Side-chain replacements in a minibinder against human ISCU

The target was the human iron-sulfur cluster assembly enzyme ISCU.

Target sequence: YHKKVVDHYENPRNVGSLDKTSKNVGTGLVGAPACGDVMKLQIQVDEKGKIVDARFKTFGCGSAIASSSLATEWVKGKTVEEALTIKNTDIAKELCLPPVKLHCSMLAEDAIKAALADYKLKQEPKKGEAEKK

Starting binder: ENEVLIEEDEEDEEIIEDFWDRLEKLYDKYYGKPSRYKEYREDFDEIYKDFVKRLRKKYPKLFKKYYDKGKYELEFIPDKNGRSRLAFVKKQ

Predicted structure:
Amino acid sequence: YHKKVVDHYENPRNVGSLDKTSKNVGTGLVGAPACGDVMKLQIQVDEKGKIVDARFKTFGCGSAIASSSLATEWVKGKTVEEALTIKNTDIAKELCLPPVKLHCSMLAEDAIKAALADYKLKQEPKKGEAEKK
Amino acid sequence: ENEVLIEEDEEDEEIIEDFWDRLEKLYDKYYGKPSRYKEYREDFDEIYKDFVKRLRKKYPKLFKKYYDKGKYELEFIPDKNGRSRLAFVKKQ
């Protein structure tokens, strides 16, 4: 593994959980359990639309852990809209991921998108009648 | 047909939540203990096996069509709106 992957693996940033029932918390759950690569990534957004906290718990190889660790660092301080611009290719480049590990950065991007989508759904007015289809 | 979404209902949400709750407890048990990776992996596989068993019981035709033939695996993927969805995803 590249030294940045080793650093994030041995010193992961933002490991933990947030209250998934909070209106201000979005939870992203992604991955392929059969391969052992699954990620939980959570974001907490303030009233200004800024991500003020991000946490993760990731099952998988060192590259999967490093990708989610880096992702939580990068989304903190960004708005929801800015965080959606984070791409797997940016994560893979920063961590120098080899081709066989590129799916780890894709999972991290997917986790960000899923957390933000969950958050956005919670902000919608109670047209909750339409959610049941 | 590379990705086949499961139409999740309220019971499926409970099954999925239980799966992730068990994984979270597993994470906390083995976090920082790399020498115990074999034990961790065995427990992970047991949690996943139970999750598959519960879903297979509910969706036997879908599992027979996609999962049991070995061409697809279960994954949590974002849908077109970014939401995490359970799906059969075609193996590479």

All structures and binding changes described here were computed, not measured.

Trial 1 made the replacement P78V, and the variant was predicted to associate with ISCU more readily than the starting design. In the binder's second strand, valine rested against the target's Asp110 just as proline had, so the contacts did not explain the gain. Valine generally suits a strand better than proline and may have steadied this one. The variant became the running best.

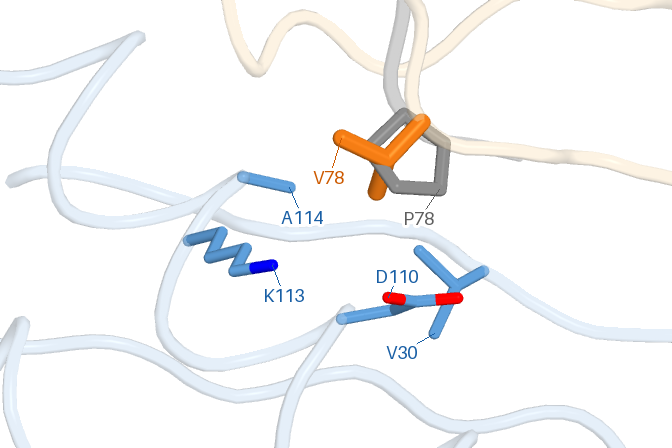
P78V beside target Val30, Asp110, Lys113 and Ala114, with the old side chain gray, the new one orange and target residues blue. Each close-up shows one of several predicted models, with close polar atoms joined by dashes; some don't hold up in repeat predictions, and the text doesn't count them.

Trial 2 tried D9S, which came out level with the running best in the predictions. Neither aspartate nor serine at this binder loop position made lasting contact with ISCU. A salt bridge appeared between binder Glu10 and target Lys132, while another between binder Glu17 and target Lys20 disappeared. The replacement was not kept.

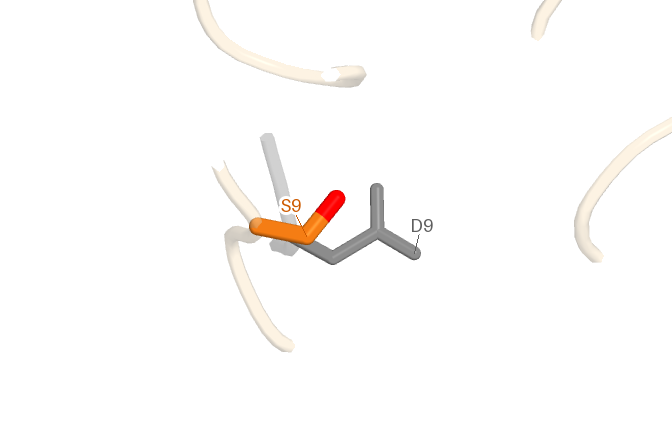
D9S, with no target residue near enough to be drawn.

Trial 3 added F19I/Y31V/F76V, and predicted binding became much weaker. In the binder's first helix, Ile19 lost the contact that phenylalanine had made with target Pro33. Binder Val76 kept the backbone hydrogen bond to target Gly31 but also left Pro33, lying against Leu29 and Val30. Binder loop residue 31 shifted from target Val15 to Phe59. Taking both aromatic rings off Pro33 was a plausible cause, though no replacement was tested alone. All were dropped.

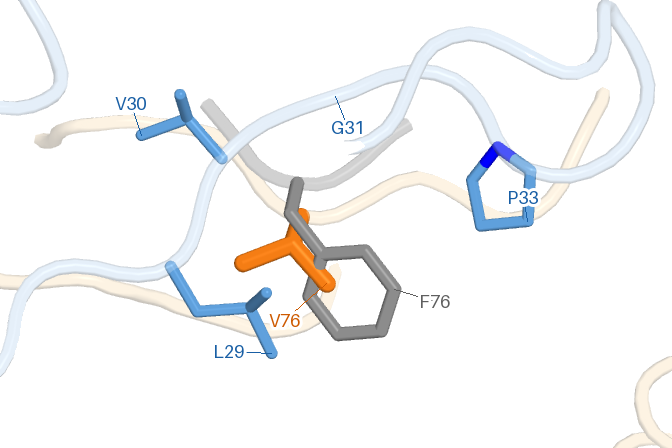
F76V beside target Leu29, Val30, Gly31 and Pro33.

Trial 4 applied E24D/D45N/K53R and yielded a binder modelled as tighter. In the first helix, the shorter Asp24 preserved glutamate's hydrogen bond to target Ser17 and its salt bridges with Lys40 and Lys57. Binder positions 45 and 53, in the second helix, had no stable target contact before or after. Aspartate might have held the same partners with less flexibility to lose, but the contacts left the source of the gain unclear. All three replacements were carried forward.

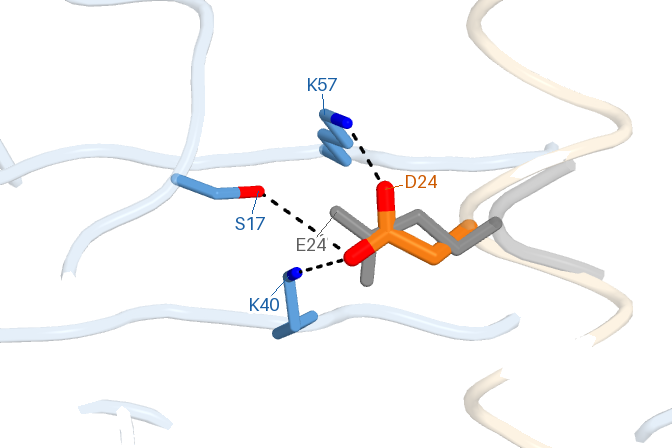
E24D beside target Ser17, Lys40 and Lys57.

Trial 5 combined W20A/L23F/L74M, and the computed affinity roughly equalled that of the running best. Binder Trp20 had covered target Leu29, Val38 and Met39, whereas alanine only grazed Leu29. One helical turn away, Phe23 extended leucine's contact with target Phe59 to include Val38, Lys57 and Thr58. Binder residue 74 stayed marginal. The larger side chain at 23 may have compensated for the smaller one at 20. The set was not retained.

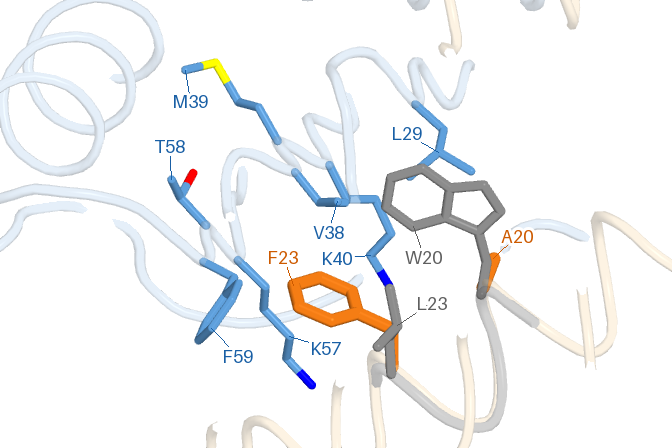
L23F and W20A beside target Leu29, Val38, Met39, Lys57 and Phe59.

Trial 6 made L23I/R41L/F76Y, a variant predicted to associate far less readily than the running best. Binder Ile23 only brushed target Val38 and Phe59, and binder Tyr27 lost Phe59 as well. Binder Leu41 offered that ring only a glancing contact. Binder Tyr76 kept its backbone bond to target Gly31 but, like valine earlier, exchanged Pro33 for Leu29. Poorer coverage of both Phe59 and Pro33 probably contributed, and the running best stood.

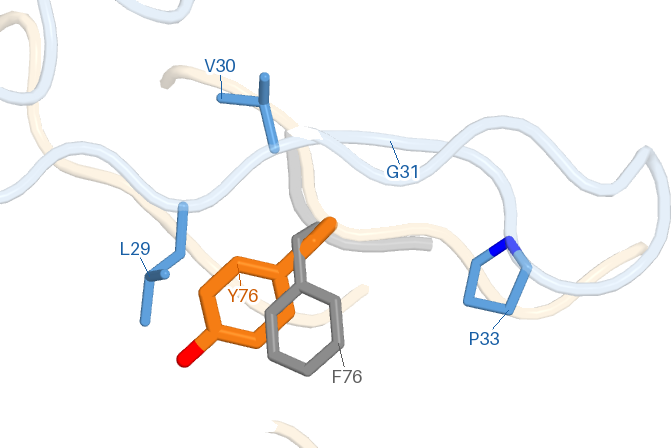
F76Y beside target Leu29, Val30, Gly31 and Pro33.

Trial 7 tried D24E/Y27H/R83Q, which came out far behind in the predictions. Binder Glu24 kept the same polar partners, while His27 retained target Lys57 and Phe59 but no longer reached Val15. In the third strand, Gln83 gained a hydrogen bond to the backbone of target Ala117 and contact with Leu121. The smaller, more polar ring at 27 may have cost more than these additions supplied, although undoing Asp24 could also have mattered. Nothing was kept.

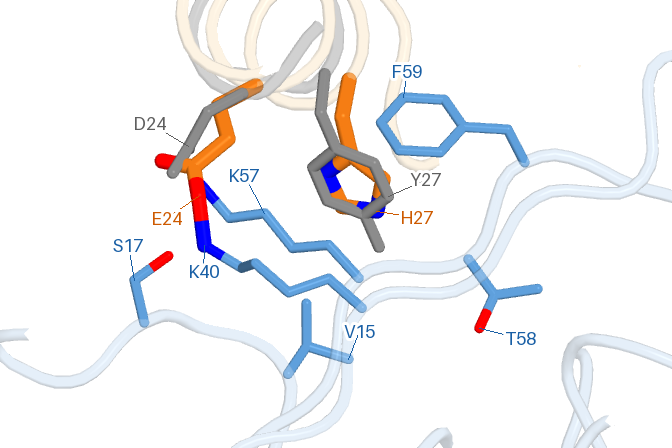
D24E and Y27H beside target Val15, Ser17, Lys40, Lys57 and Phe59.

Trial 8 added Y27W/L74I/L86P, and modelled binding became much weaker. Binder Trp27 kept tyrosine's partners and added target Thr58, Ile74 remained peripheral, and position 86 had no lasting target contact in either form. These contacts did not account for the loss. Proline lacks a backbone amide hydrogen and may have distorted the third strand, or the bulkier tryptophan may have displaced its neighbours: binder Trp20 lost target Met39, and binder Phe44 lost target Val38. The set was discarded.

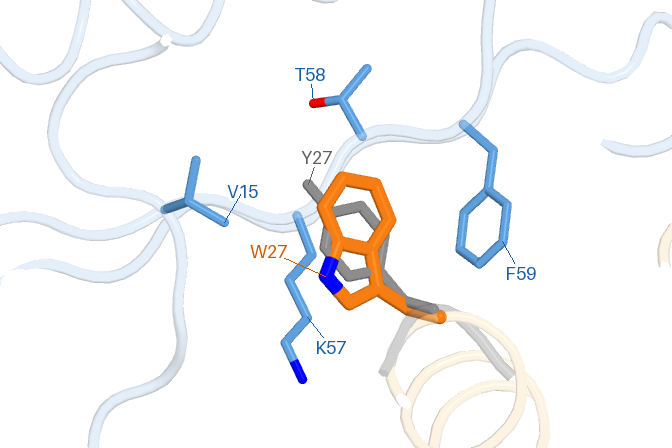
Y27W beside target Val15, Lys57, Thr58 and Phe59.

Trial 9 applied E7P/E42R/L74P and yielded a binder predicted to be about equivalent to the running best. Binder positions 7, in a loop, and 42, in the second helix, did not steadily engage ISCU before or after. Binder Leu74 had skimmed target Ala32 and Pro33, and proline skimmed only Pro33. These peripheral sites appeared to tolerate even prolines and a charge reversal, but the replacements were not adopted.

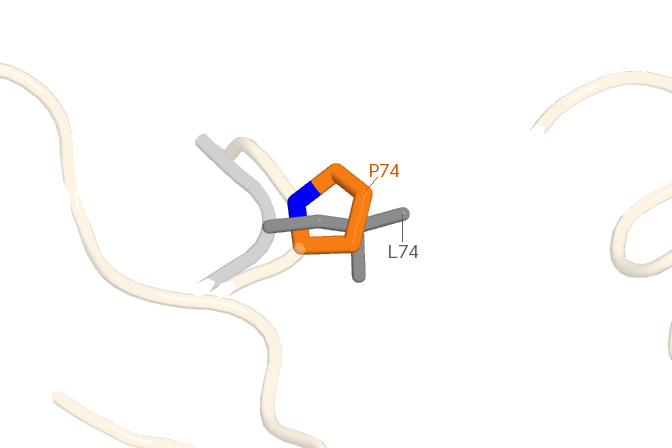
L74P, with no target residue close enough to be drawn.

Trial 10 combined E17D/E73W/R83W, and the computed affinity trailed that of the running best. Binder Asp17 maintained the salt bridge with target Lys20. Both tryptophans turned faint contacts into firmer ones, Trp73 with target Ala32 and Cys35, and Trp83 with target Ala117 and Leu121. However, binder Phe76 came away from target Pro33, suggesting that bulk at the margins had disturbed more valuable packing. The set was dropped.

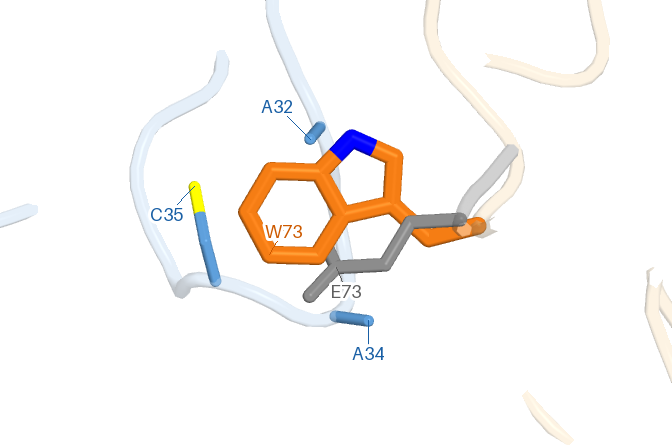
E73W beside target Ala32, Ala34 and Cys35.

Trial 11 made D24Y/E73I/F76H, and the variant was predicted to associate far less readily. It could not be placed reliably on ISCU, so its new contacts were unknown. Tyrosine removed the binder charge that had paired with target Lys40 and Lys57, and histidine put a polar ring where phenylalanine had met target Val30 and Pro33. Either could have been damaging, and a role for binder Ile73 could not be excluded. None was retained.

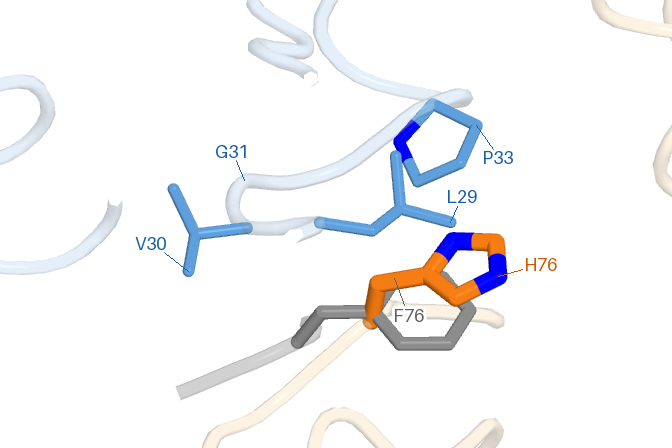
F76H with target Leu29, Val30, Gly31 and Pro33.

Trial 12 tried E17Y alone, which came out about level in the predictions. The first-helix glutamate had formed a salt bridge with target Lys20, whereas tyrosine made only light contact with Lys20 and Lys133. That bridge therefore seemed dispensable, although a new one between binder Glu13 and target Lys133 may have offset its loss. The running best kept Glu17.

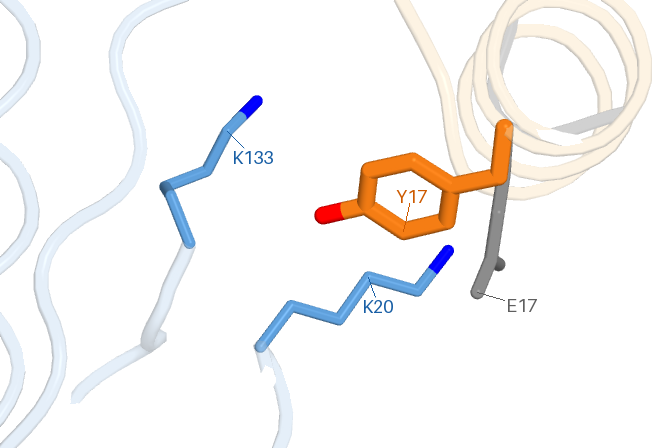
E17Y beside target Lys20 and Lys133.

Trial 13 added Y40M/K49R/D50E, and predicted binding became tighter. In the binder's second helix, Met40 took over tyrosine's contact with target Phe59, while positions 49 and 50 remained without steady target partners. Binder Tyr27 also picked up target Thr58. Flexible methionine may have fitted around Phe59 better than a rigid ring, but its effect was not separated from those of the other replacements. All three entered the running best.

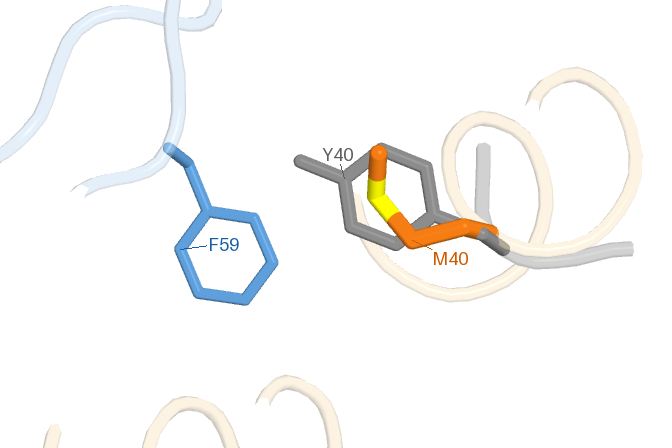
Y40M beside target Phe59.

Trial 14 applied F44W and yielded a binder modelled as roughly equivalent to the running best. From the second helix, tryptophan covered the same target residues as phenylalanine, namely Pro33, Gly36, Val38 and Phe59, and added a hydrogen bond to the Pro33 backbone. Elsewhere, binder Tyr31 lost target Val15. The site apparently had room for a larger ring, but the added bond brought no net predicted benefit, and Phe44 stayed.

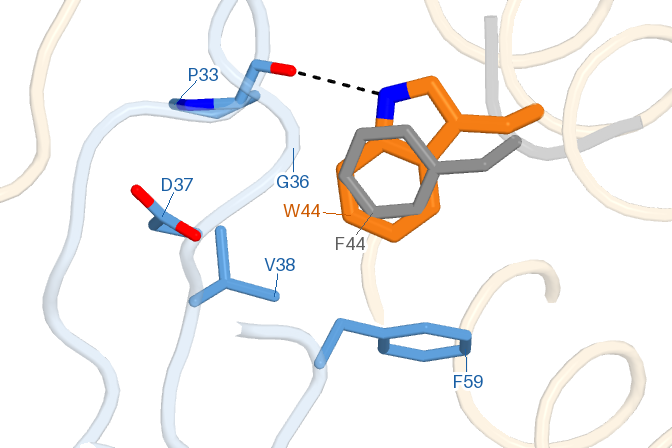
F44W beside target Pro33, Gly36, Asp37, Val38 and Phe59.

Trial 15 combined W20M/D24E/E75L, and the computed affinity fell far short of the running best. Binder Met20 held target Leu29 and Val38 but traded Met39 for Lys40, and binder Leu75 lay on target Ala32 as glutamate had. Binder Glu24 lacked the salt bridge to target Lys57, and binder Tyr27 lost target Val15 and Lys57. Since alanine at 20 had been tolerated alongside Phe23, disruption around Lys57 may have mattered as much as losing tryptophan. The set was not kept.

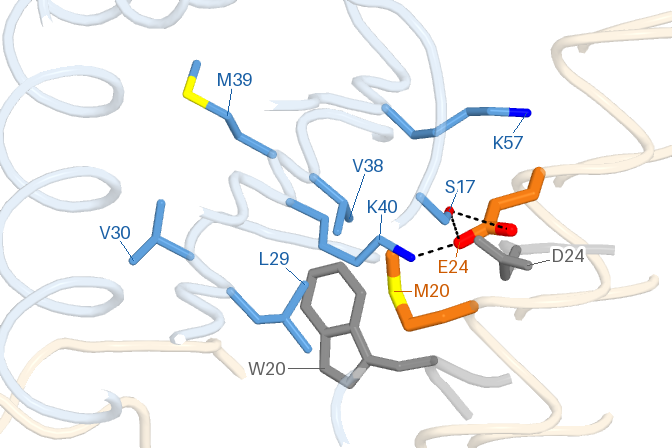
W20M and D24E beside target Ser17, Leu29, Val38, Met39, Lys40 and Lys57.

The best design overall came from trial 13 and carried E24D/Y40M/D45N/K49R/D50E/K53R/P78V. It was predicted to bind far better than the starting design, with a confidently modelled interface.

Final binder: ENEVLIEEDEEDEEIIEDFWDRLDKLYDKYYGKPSRYKEMREDFNEIYREFVRRLRKKYPKLFKKYYDKGKYELEFIVDKNGRSRLAFVKKQ

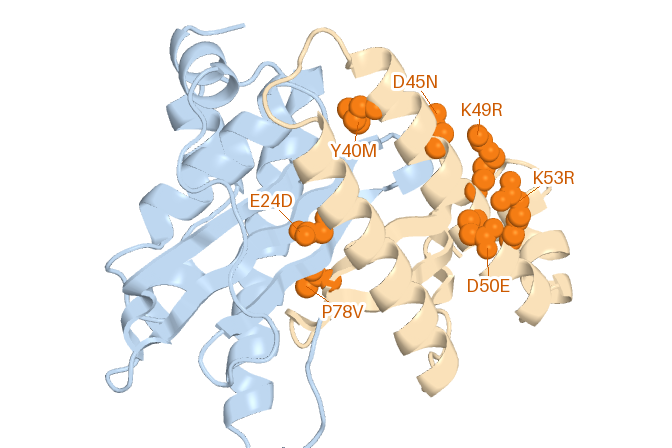
The whole final complex, with ISCU pale blue, the binder pale orange and side chains that differ from the start as orange spheres.

The predictions favored hydrophobic coverage of target Pro33, Val38 and Phe59. Binder Phe19, Phe44, Tyr48 and Phe76 gathered around Pro33, while binder Leu23, Leu26, Tyr27, Met40 and Phe44 met Phe59. Binder Trp20 covered target Leu29, Val38 and Met39. Phenylalanine at binder position 76 and tyrosine at 27 looked the safest choices: every variant that altered either fared far worse, though always with other replacements present. Position 44 accepted phenylalanine or tryptophan, and valine was preferred to proline at 78.

Beside that patch, the predictions favored acidic side chains facing the target's lysines, particularly binder Asp24 against Lys40 and Lys57, with binder Asp28 also pairing with Lys57. The favored design also kept hydrogen bonds from the binder's Phe76 backbone and Ser84 to the target backbone at Gly31 and Leu29, respectively. The changes to avoid, as far as combined replacements could show, were uncovering Pro33, loosening the contacts around Lys57, putting proline at binder position 86, and adding bulky rings at the margins at the expense of central packing.